The binder covers a patch of loops on a ribonuclease, where charged side chains lie alongside histidine, tyrosine and phenylalanine rings. All structures here are computer models, and the effects on binding are predicted from them rather than measured.

Target sequence: MPGSAVASLAVAGLPAQGNEVLVMIRQGGPFRYEKDGTVFGNRERLLPSQKRGYYREYTVPTPGLSHRGARRIVCGGQQPKRPDACFYTDDHYSSFRLIVE

Starting minibinder, 81 residues: HKLSKEERKLLKELQKELRKLRKRYGRKMKKLIKKYPGPNVGLSAEEIDKIYDKLNDEKMEEIDKIKEKYKKKFKKVRKKQ

Predicted structure:
Amino acid sequence: MPGSAVASLAVAGLPAQGNEVLVMIRQGGPFRYEKDGTVFGNRERLLPSQKRGYYREYTVPTPGLSHRGARRIVCGGQQPKRPDACFYTDDHYSSFRLIVE
Amino acid sequence: HKLSKEERKLLKELQKELRKLRKRYGRKMKKLIKKYPGPNVGLSAEEIDKIYDKLNDEKMEEIDKIKEKYKKKFKKVRKKQ
Repeated sequence: MPGSAVASLAVAGLPAQGNEVLVMIRQGGPFRYEKDGTVFGNRERLLPSQKRGYYREYTVPTPGLSHRGARRIVCGGQQPKRPDACFYTDDHYSSFRLIVE
Repeated sequence: HKLSKEERKLLKELQKELRKLRKRYGRKMKKLIKKYPGPNVGLSAEEIDKIYDKLNDEKMEEIDKIKEKYKKKFKKVRKKQ
């Protein structure tokens, strides 16, 4: 069944670090981690199907951790600074919620 | 273009295998996240990041195996048509 809805997450429900990352995405950086801004393959097809290169991933820092943790934002679009949609995971890509304004 | 009855059955089987895999690795990932909840003792940040990445890589390898198995099954069904 193609087109299964991804659950939604209101922007107000993001951790503060997630909102900061959204600002950085729209500005084109700066980003903290080497992997930030790299292509996300969507190999499990948990997000809507798109051409390779459509999705990019970004780390959302977790307070108190020395490592990247499990929080990520993945945005899709033709222009990385103007994404069509962004999705949040707090479980290292195991599930996603659509960020809605 | 509509899939045949046999192709729809294969698709359902594929989706079921992927759901089971996601559940299994989801549980493994939750345990891993609980294991590294704060500043680390004995491991660098890079080493912990590699542990996360290794688990995800293992999941992707299993997904590749499942997809290859079903790619062959779809080819076989389509050759009979």

The binder's second helix makes most of the initial contacts, running from the target's Ser66–Arg68 stretch past His92 to Arg43–Arg45. Its first helix and the connecting loop supply the rest. Each trial is compared with the baseline, meaning the best design up to that point.

## Trial 1: Ile33→Leu

Ile33, in the binder's first helix, rests against target Ala70 and Asp91. With leucine there, the design is a far poorer predicted binder, and the baseline stands. The variant cannot be placed reliably on the target, so there are no contacts to explain why such a modest change of shape costs so much.

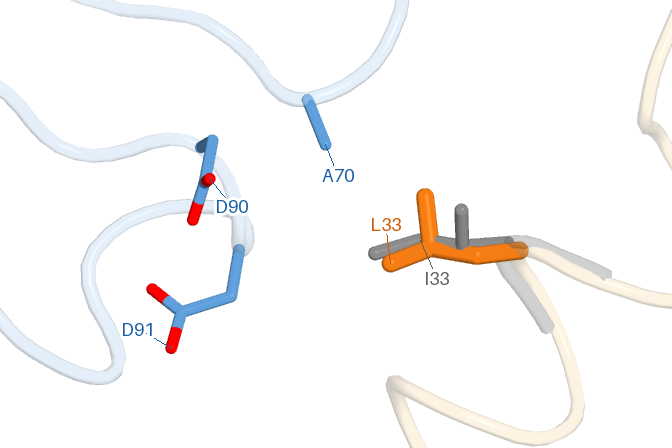
Ile33→Leu, with the old side chain in gray, the new one in orange, and target Ala70, Asp90 and Asp91 in blue. Dashes in these pictures mark polar contacts in a single prediction; some don't hold up in repeat predictions, and the text doesn't count them.

## Trial 2: Arg22→Glu

This substitution reverses the charge of a first-helix residue that lies against target Leu46. The result is a much poorer predicted binder, so arginine stays. No dependable bound arrangement emerges, though one possibility is that glutamate is repelled by the target's nearby Glu44.

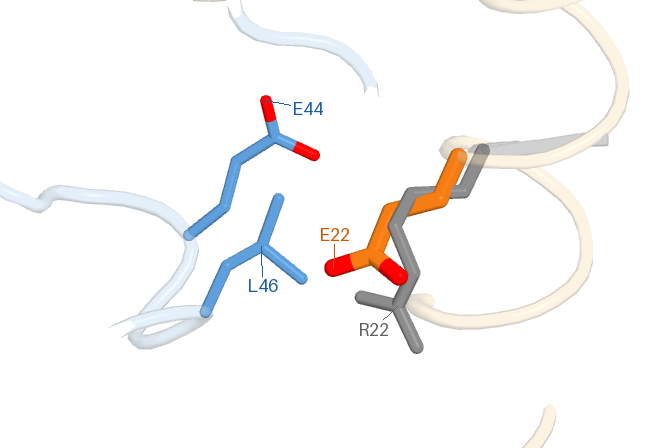
Arg22→Glu, with the variant overlaid on the earlier design's pose beside target Glu44 and Leu46.

## Trial 3: Tyr52→Leu

Leucine replaces a second-helix tyrosine that contacts target His67 and His92. The variant is about as good a predicted binder as the baseline and is not adopted. Leu52 only grazes target His67, Gly69 and His92. Meanwhile, binder Ile33 trades target Asp91 for Leu65, and binder Pro37 gains a backbone hydrogen bond with target Ser66. These adjustments may make up for the missing ring.

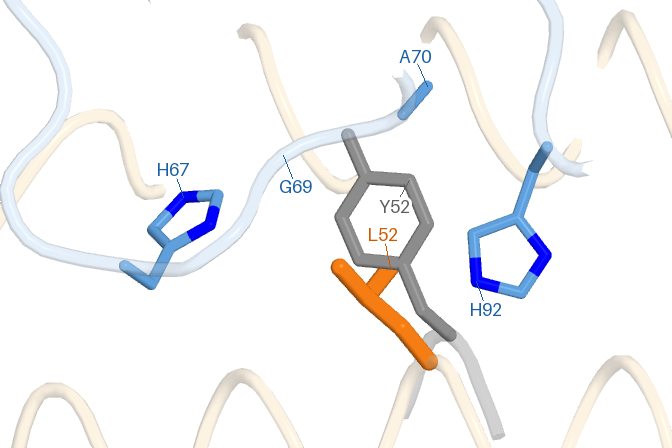
Tyr52→Leu among target His67, Gly69, Ala70 and His92.

## Trial 4: Asn56→Tyr

Asn56, in the binder's second helix, makes only glancing contact with target His92 and Tyr93. Tyrosine gives a better predicted binder, which becomes the baseline. The new ring settles against both target side chains, probably because it spans a gap that asparagine leaves open and offers their rings a broad surface.

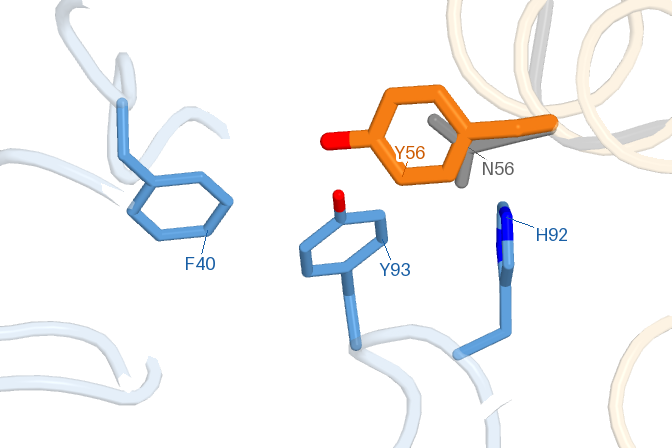
Asn56→Tyr with target Phe40, His92 and Tyr93.

## Trial 5: Lys67→Phe

Farther along the second helix, binder Lys67 hydrogen-bonds to the backbone of target Arg43 and sits near the positive charge of Arg45. The phenylalanine variant is a better predicted binder and is carried forward, with Tyr56 retained.

Phe67 lies against target Arg45, and binder Arg22 now presses on target Glu44. An aromatic face suits arginine's flat, charged end, so this contact and the relief of charge repulsion plausibly outweigh the lost hydrogen bond.

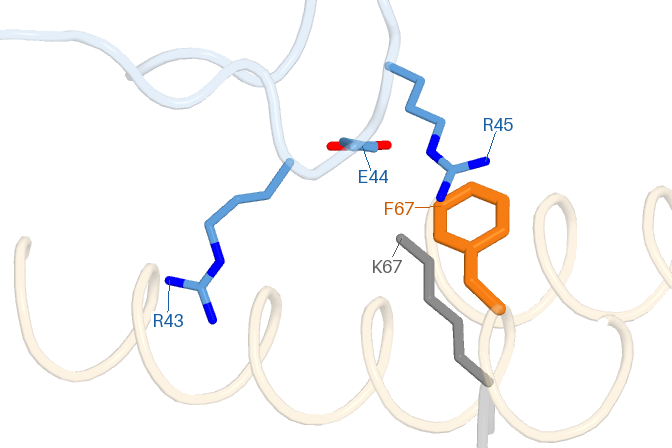
Lys67→Phe beside target Arg43, Glu44 and Arg45.

## Trial 6: Phe67→Asn

The binder ring resting on target Arg45 gives way to a small, neutral amide. This makes a poorer predicted binder, and Phe67 is kept. Asn67 finds no lasting partner, although binder Lys59 gains packing against target Glu44. Since both side chains are uncharged, the comparison suggests that the ring contributes something beyond removing lysine's charge.

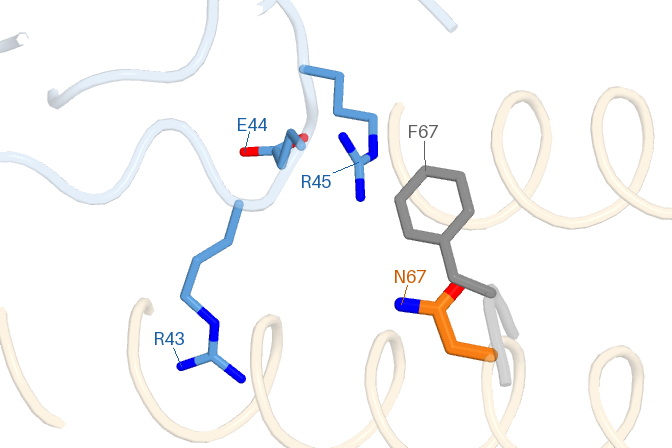
Phe67→Asn near target Arg43, Glu44 and Arg45.

## Trial 7: Tyr56→Val

Valine takes the place of the binder tyrosine that meets target His92 and Tyr93. A far poorer predicted binder results, leaving the baseline unchanged. Val56 just brushes His92 and is probably too short to fill the space. Other contacts shift too: binder Arg22 loses its salt bridge to target Glu44, and binder Ala45 comes away from target Ser66.

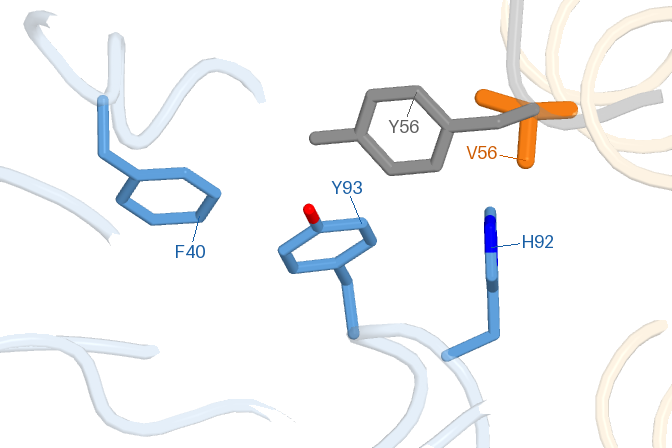
Tyr56→Val with target Phe40, His92 and Tyr93.

## Trial 8: Ile63→Val

Binder Ile63 sits in the second helix against target Glu44. Trimmed to valine, it yields a comparable predicted binder, and the baseline keeps isoleucine. Val63 still reaches Glu44, so the extra carbon appears to add little.

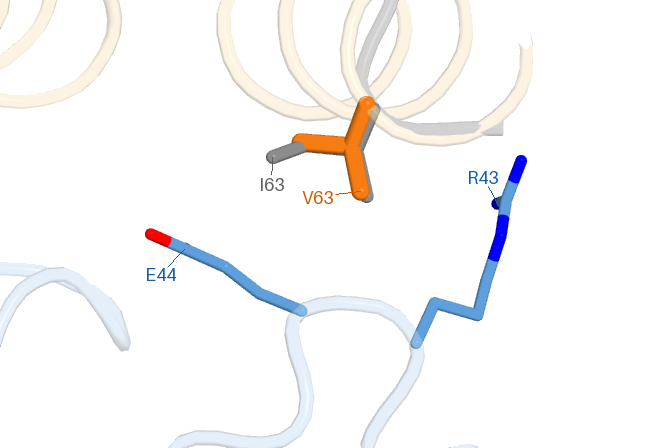
Ile63→Val next to target Arg43 and Glu44.

## Trial 9: Ser44→Thr

Ser44 lies in the binder's connecting loop and has no persistent contact with the target. Threonine makes the design neither a better nor a poorer predicted binder, and serine remains. Thr44 is equally unengaged, which likely explains why its added methyl group makes no appreciable difference.

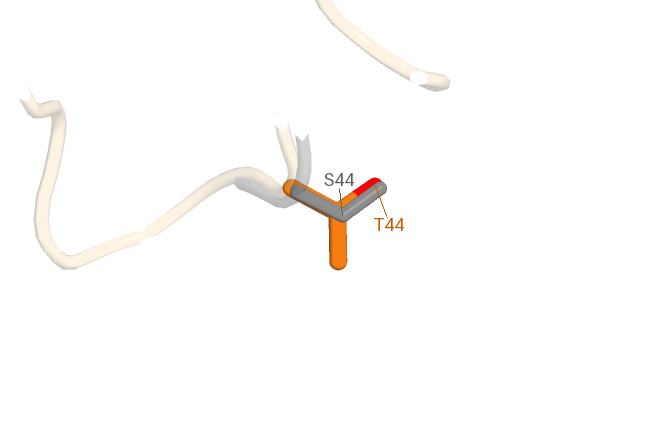
Ser44→Thr, with no target residue near enough to be drawn.

## Trial 10: Phe67→His

This trial exchanges the binder's Phe67, which covers target Arg45, for a smaller and more polar ring. The variant is a poorer predicted binder and is set aside. The new histidine only skims target Arg43, and binder Arg22 loses both its packing and its salt bridge with target Glu44. Aromatic character alone seems insufficient here, and phenylalanine's size or hydrophobicity may matter.

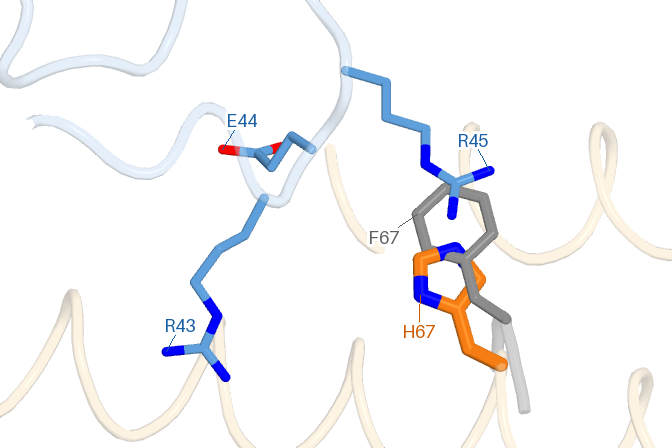
Phe67→His alongside target Arg43, Glu44 and Arg45.

## Trial 11: Ile48→Val

Early in the second helix, binder Ile48 leans on target His67. As a predicted binder, the valine variant is roughly level with the baseline, which stays in place. Val48 preserves the contact, suggesting that either branched hydrophobic side chain gives the histidine enough surface.

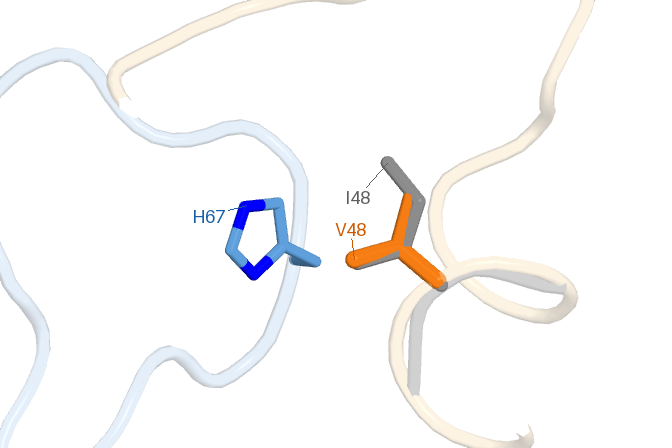
Ile48→Val beside target His67.

## Trial 12: Lys71→Glu

Binder Lys71, a helical turn beyond Phe67, has no stable partner on the target. Reversing its charge produces a similarly good predicted binder, and the substitution is not retained. Glu71 does form a salt bridge with target Arg45. The contacts do not explain the lack of benefit, though exposed ion pairs often gain little over interacting with water.

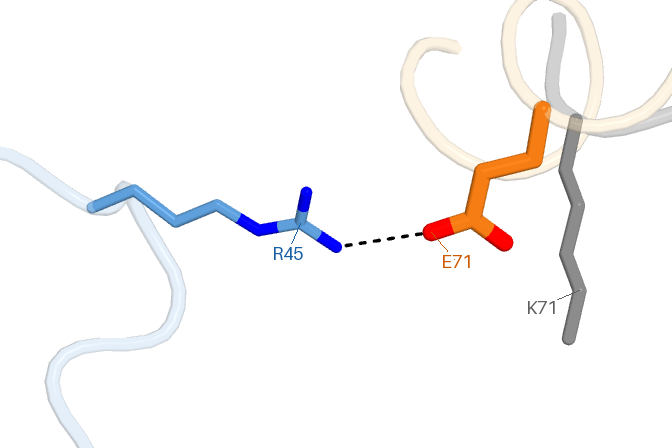
Lys71→Glu with target Arg45.

## Trial 13: Glu61→Lys

Glu61, on the binder's second helix, is in marginal contact with target Arg43. With lysine, the design is no better or poorer a predicted binder, so glutamate stays. Lys61 is just as peripheral to Arg43, and presumably neither charge comes close enough to matter much.

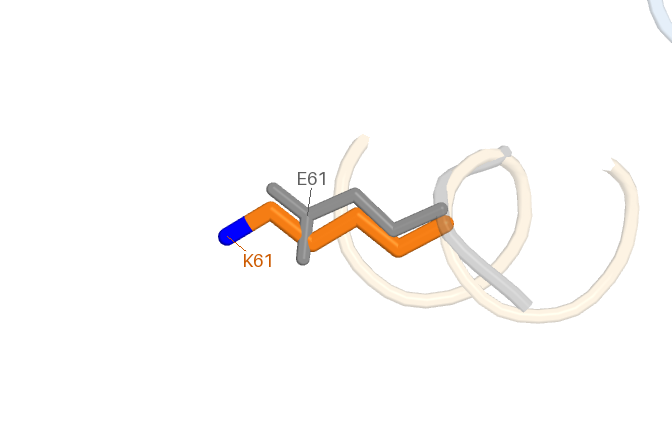
Glu61→Lys, with no target residue within drawing range.

## Trial 14: Tyr56→Asp

A short acidic side chain replaces the binder ring lying against target His92 and Tyr93. The design is a much poorer predicted binder and is dropped. Asp56 maintains contact with His92 but not Tyr93, while binder Arg22 gains a hydrogen bond to the backbone of target Glu44. As with valine, lost reach is a likely cause, and partly burying a charge may add to the cost.

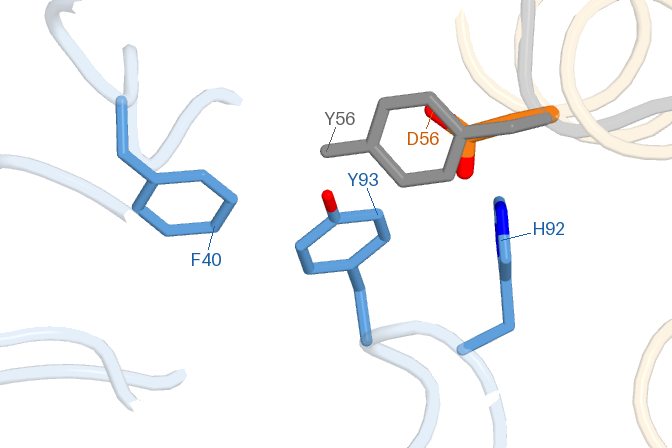
Tyr56→Asp near target Phe40, His92 and Tyr93.

## Trial 15: Tyr56→Phe

Here the same binder tyrosine, in contact with target His92 and Tyr93, loses its hydroxyl group. The two designs are about equal as predicted binders, and Tyr56 is retained. Phe56 engages both target residues as tyrosine does. Taken with asparagine, valine and aspartate, this points to the ring as the useful feature.

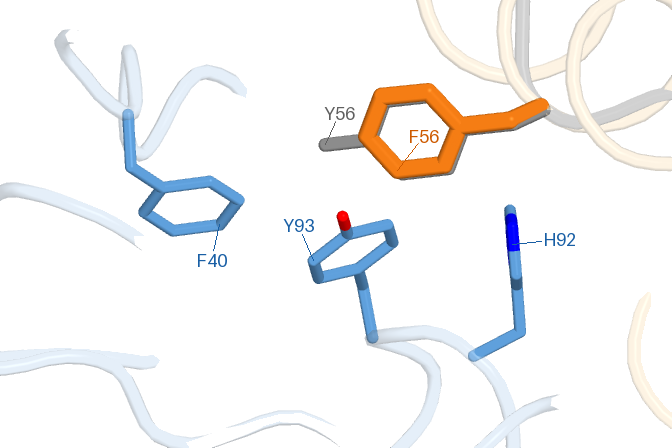
Tyr56→Phe with target Phe40, His92 and Tyr93.

## Trial 16: Ile33→Val

Valine shortens the first-helix isoleucine that touches target Ala70 and Asp91. This gives an essentially equivalent predicted binder, and the baseline holds. Val33 has no consistent target contact, so isoleucine's contacts appear dispensable. The large loss with leucine may therefore reflect an awkward shape: valine and isoleucine both branch next to the backbone, whereas leucine branches farther out.

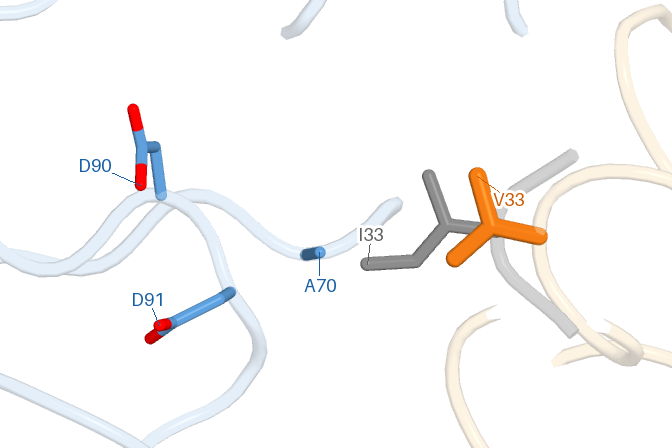
Ile33→Val near target Ala70, Asp90 and Asp91.

## Trial 17: Asp49→Val

Asp49, in the binder's second helix, fits against target His67 and Arg68 and hydrogen-bonds to the Arg68 backbone. Valine makes the design a far poorer predicted binder, so aspartate is kept. Val49 still contacts Arg68, but its side chain cannot hydrogen-bond. Binder Ala45 also parts from target Ser66, and binder Tyr52 from target His67, suggesting that aspartate holds this end of the helix against the target loop.

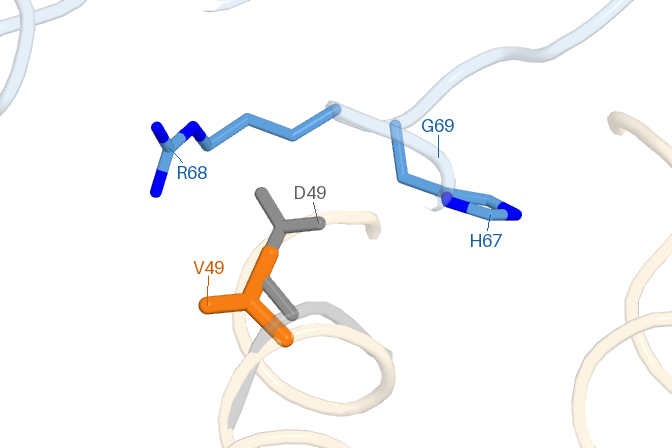
Asp49→Val beside target His67, Arg68 and Gly69.

## The final design

The best design overall is the one from trial 5, carrying Asn56→Tyr + Lys67→Phe. It is a far better predicted binder than the starting design, and its interface is modelled with confidence.

Final sequence: HKLSKEERKLLKELQKELRKLRKRYGRKMKKLIKKYPGPNVGLSAEEIDKIYDKLYDEKMEEIDKIFEKYKKKFKKVRKKQ

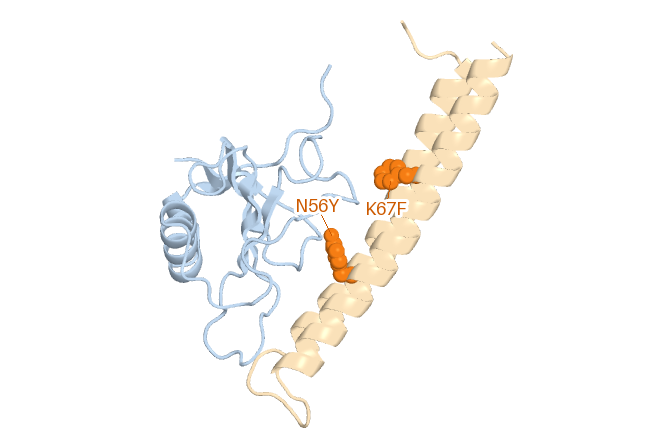
The final complex, with the target in pale blue, the binder in pale orange, and the side chains from Asn56→Tyr + Lys67→Phe as orange spheres.

## What this target wants from a binder

The predictions favor a second helix that presents large aromatic rings and a polar anchor. At binder position 56, tyrosine or phenylalanine reaches target His92 and Tyr93. At binder position 67, phenylalanine against target Arg45 does better than lysine, asparagine or histidine. Binder Asp49 appears to supply the anchor through its hydrogen bond to the backbone of target Arg68. On the first helix, the models favor keeping Arg22, which pairs with target Glu44 in the final design, and isoleucine or valine at position 33.

Other binder positions are more forgiving in the predictions: 48 and 63 accept valine, 52 accepts leucine, 44 accepts threonine, and 61 and 71 accept either charge. The final model also has salt bridges from binder Lys59 to target Glu44 and from binder Asp64 to target Arg43, but their importance is untested.

The substitutions most worth avoiding, judged by predicted binding, are valine or aspartate at binder position 56, valine at 49, glutamate at 22 and leucine at 33.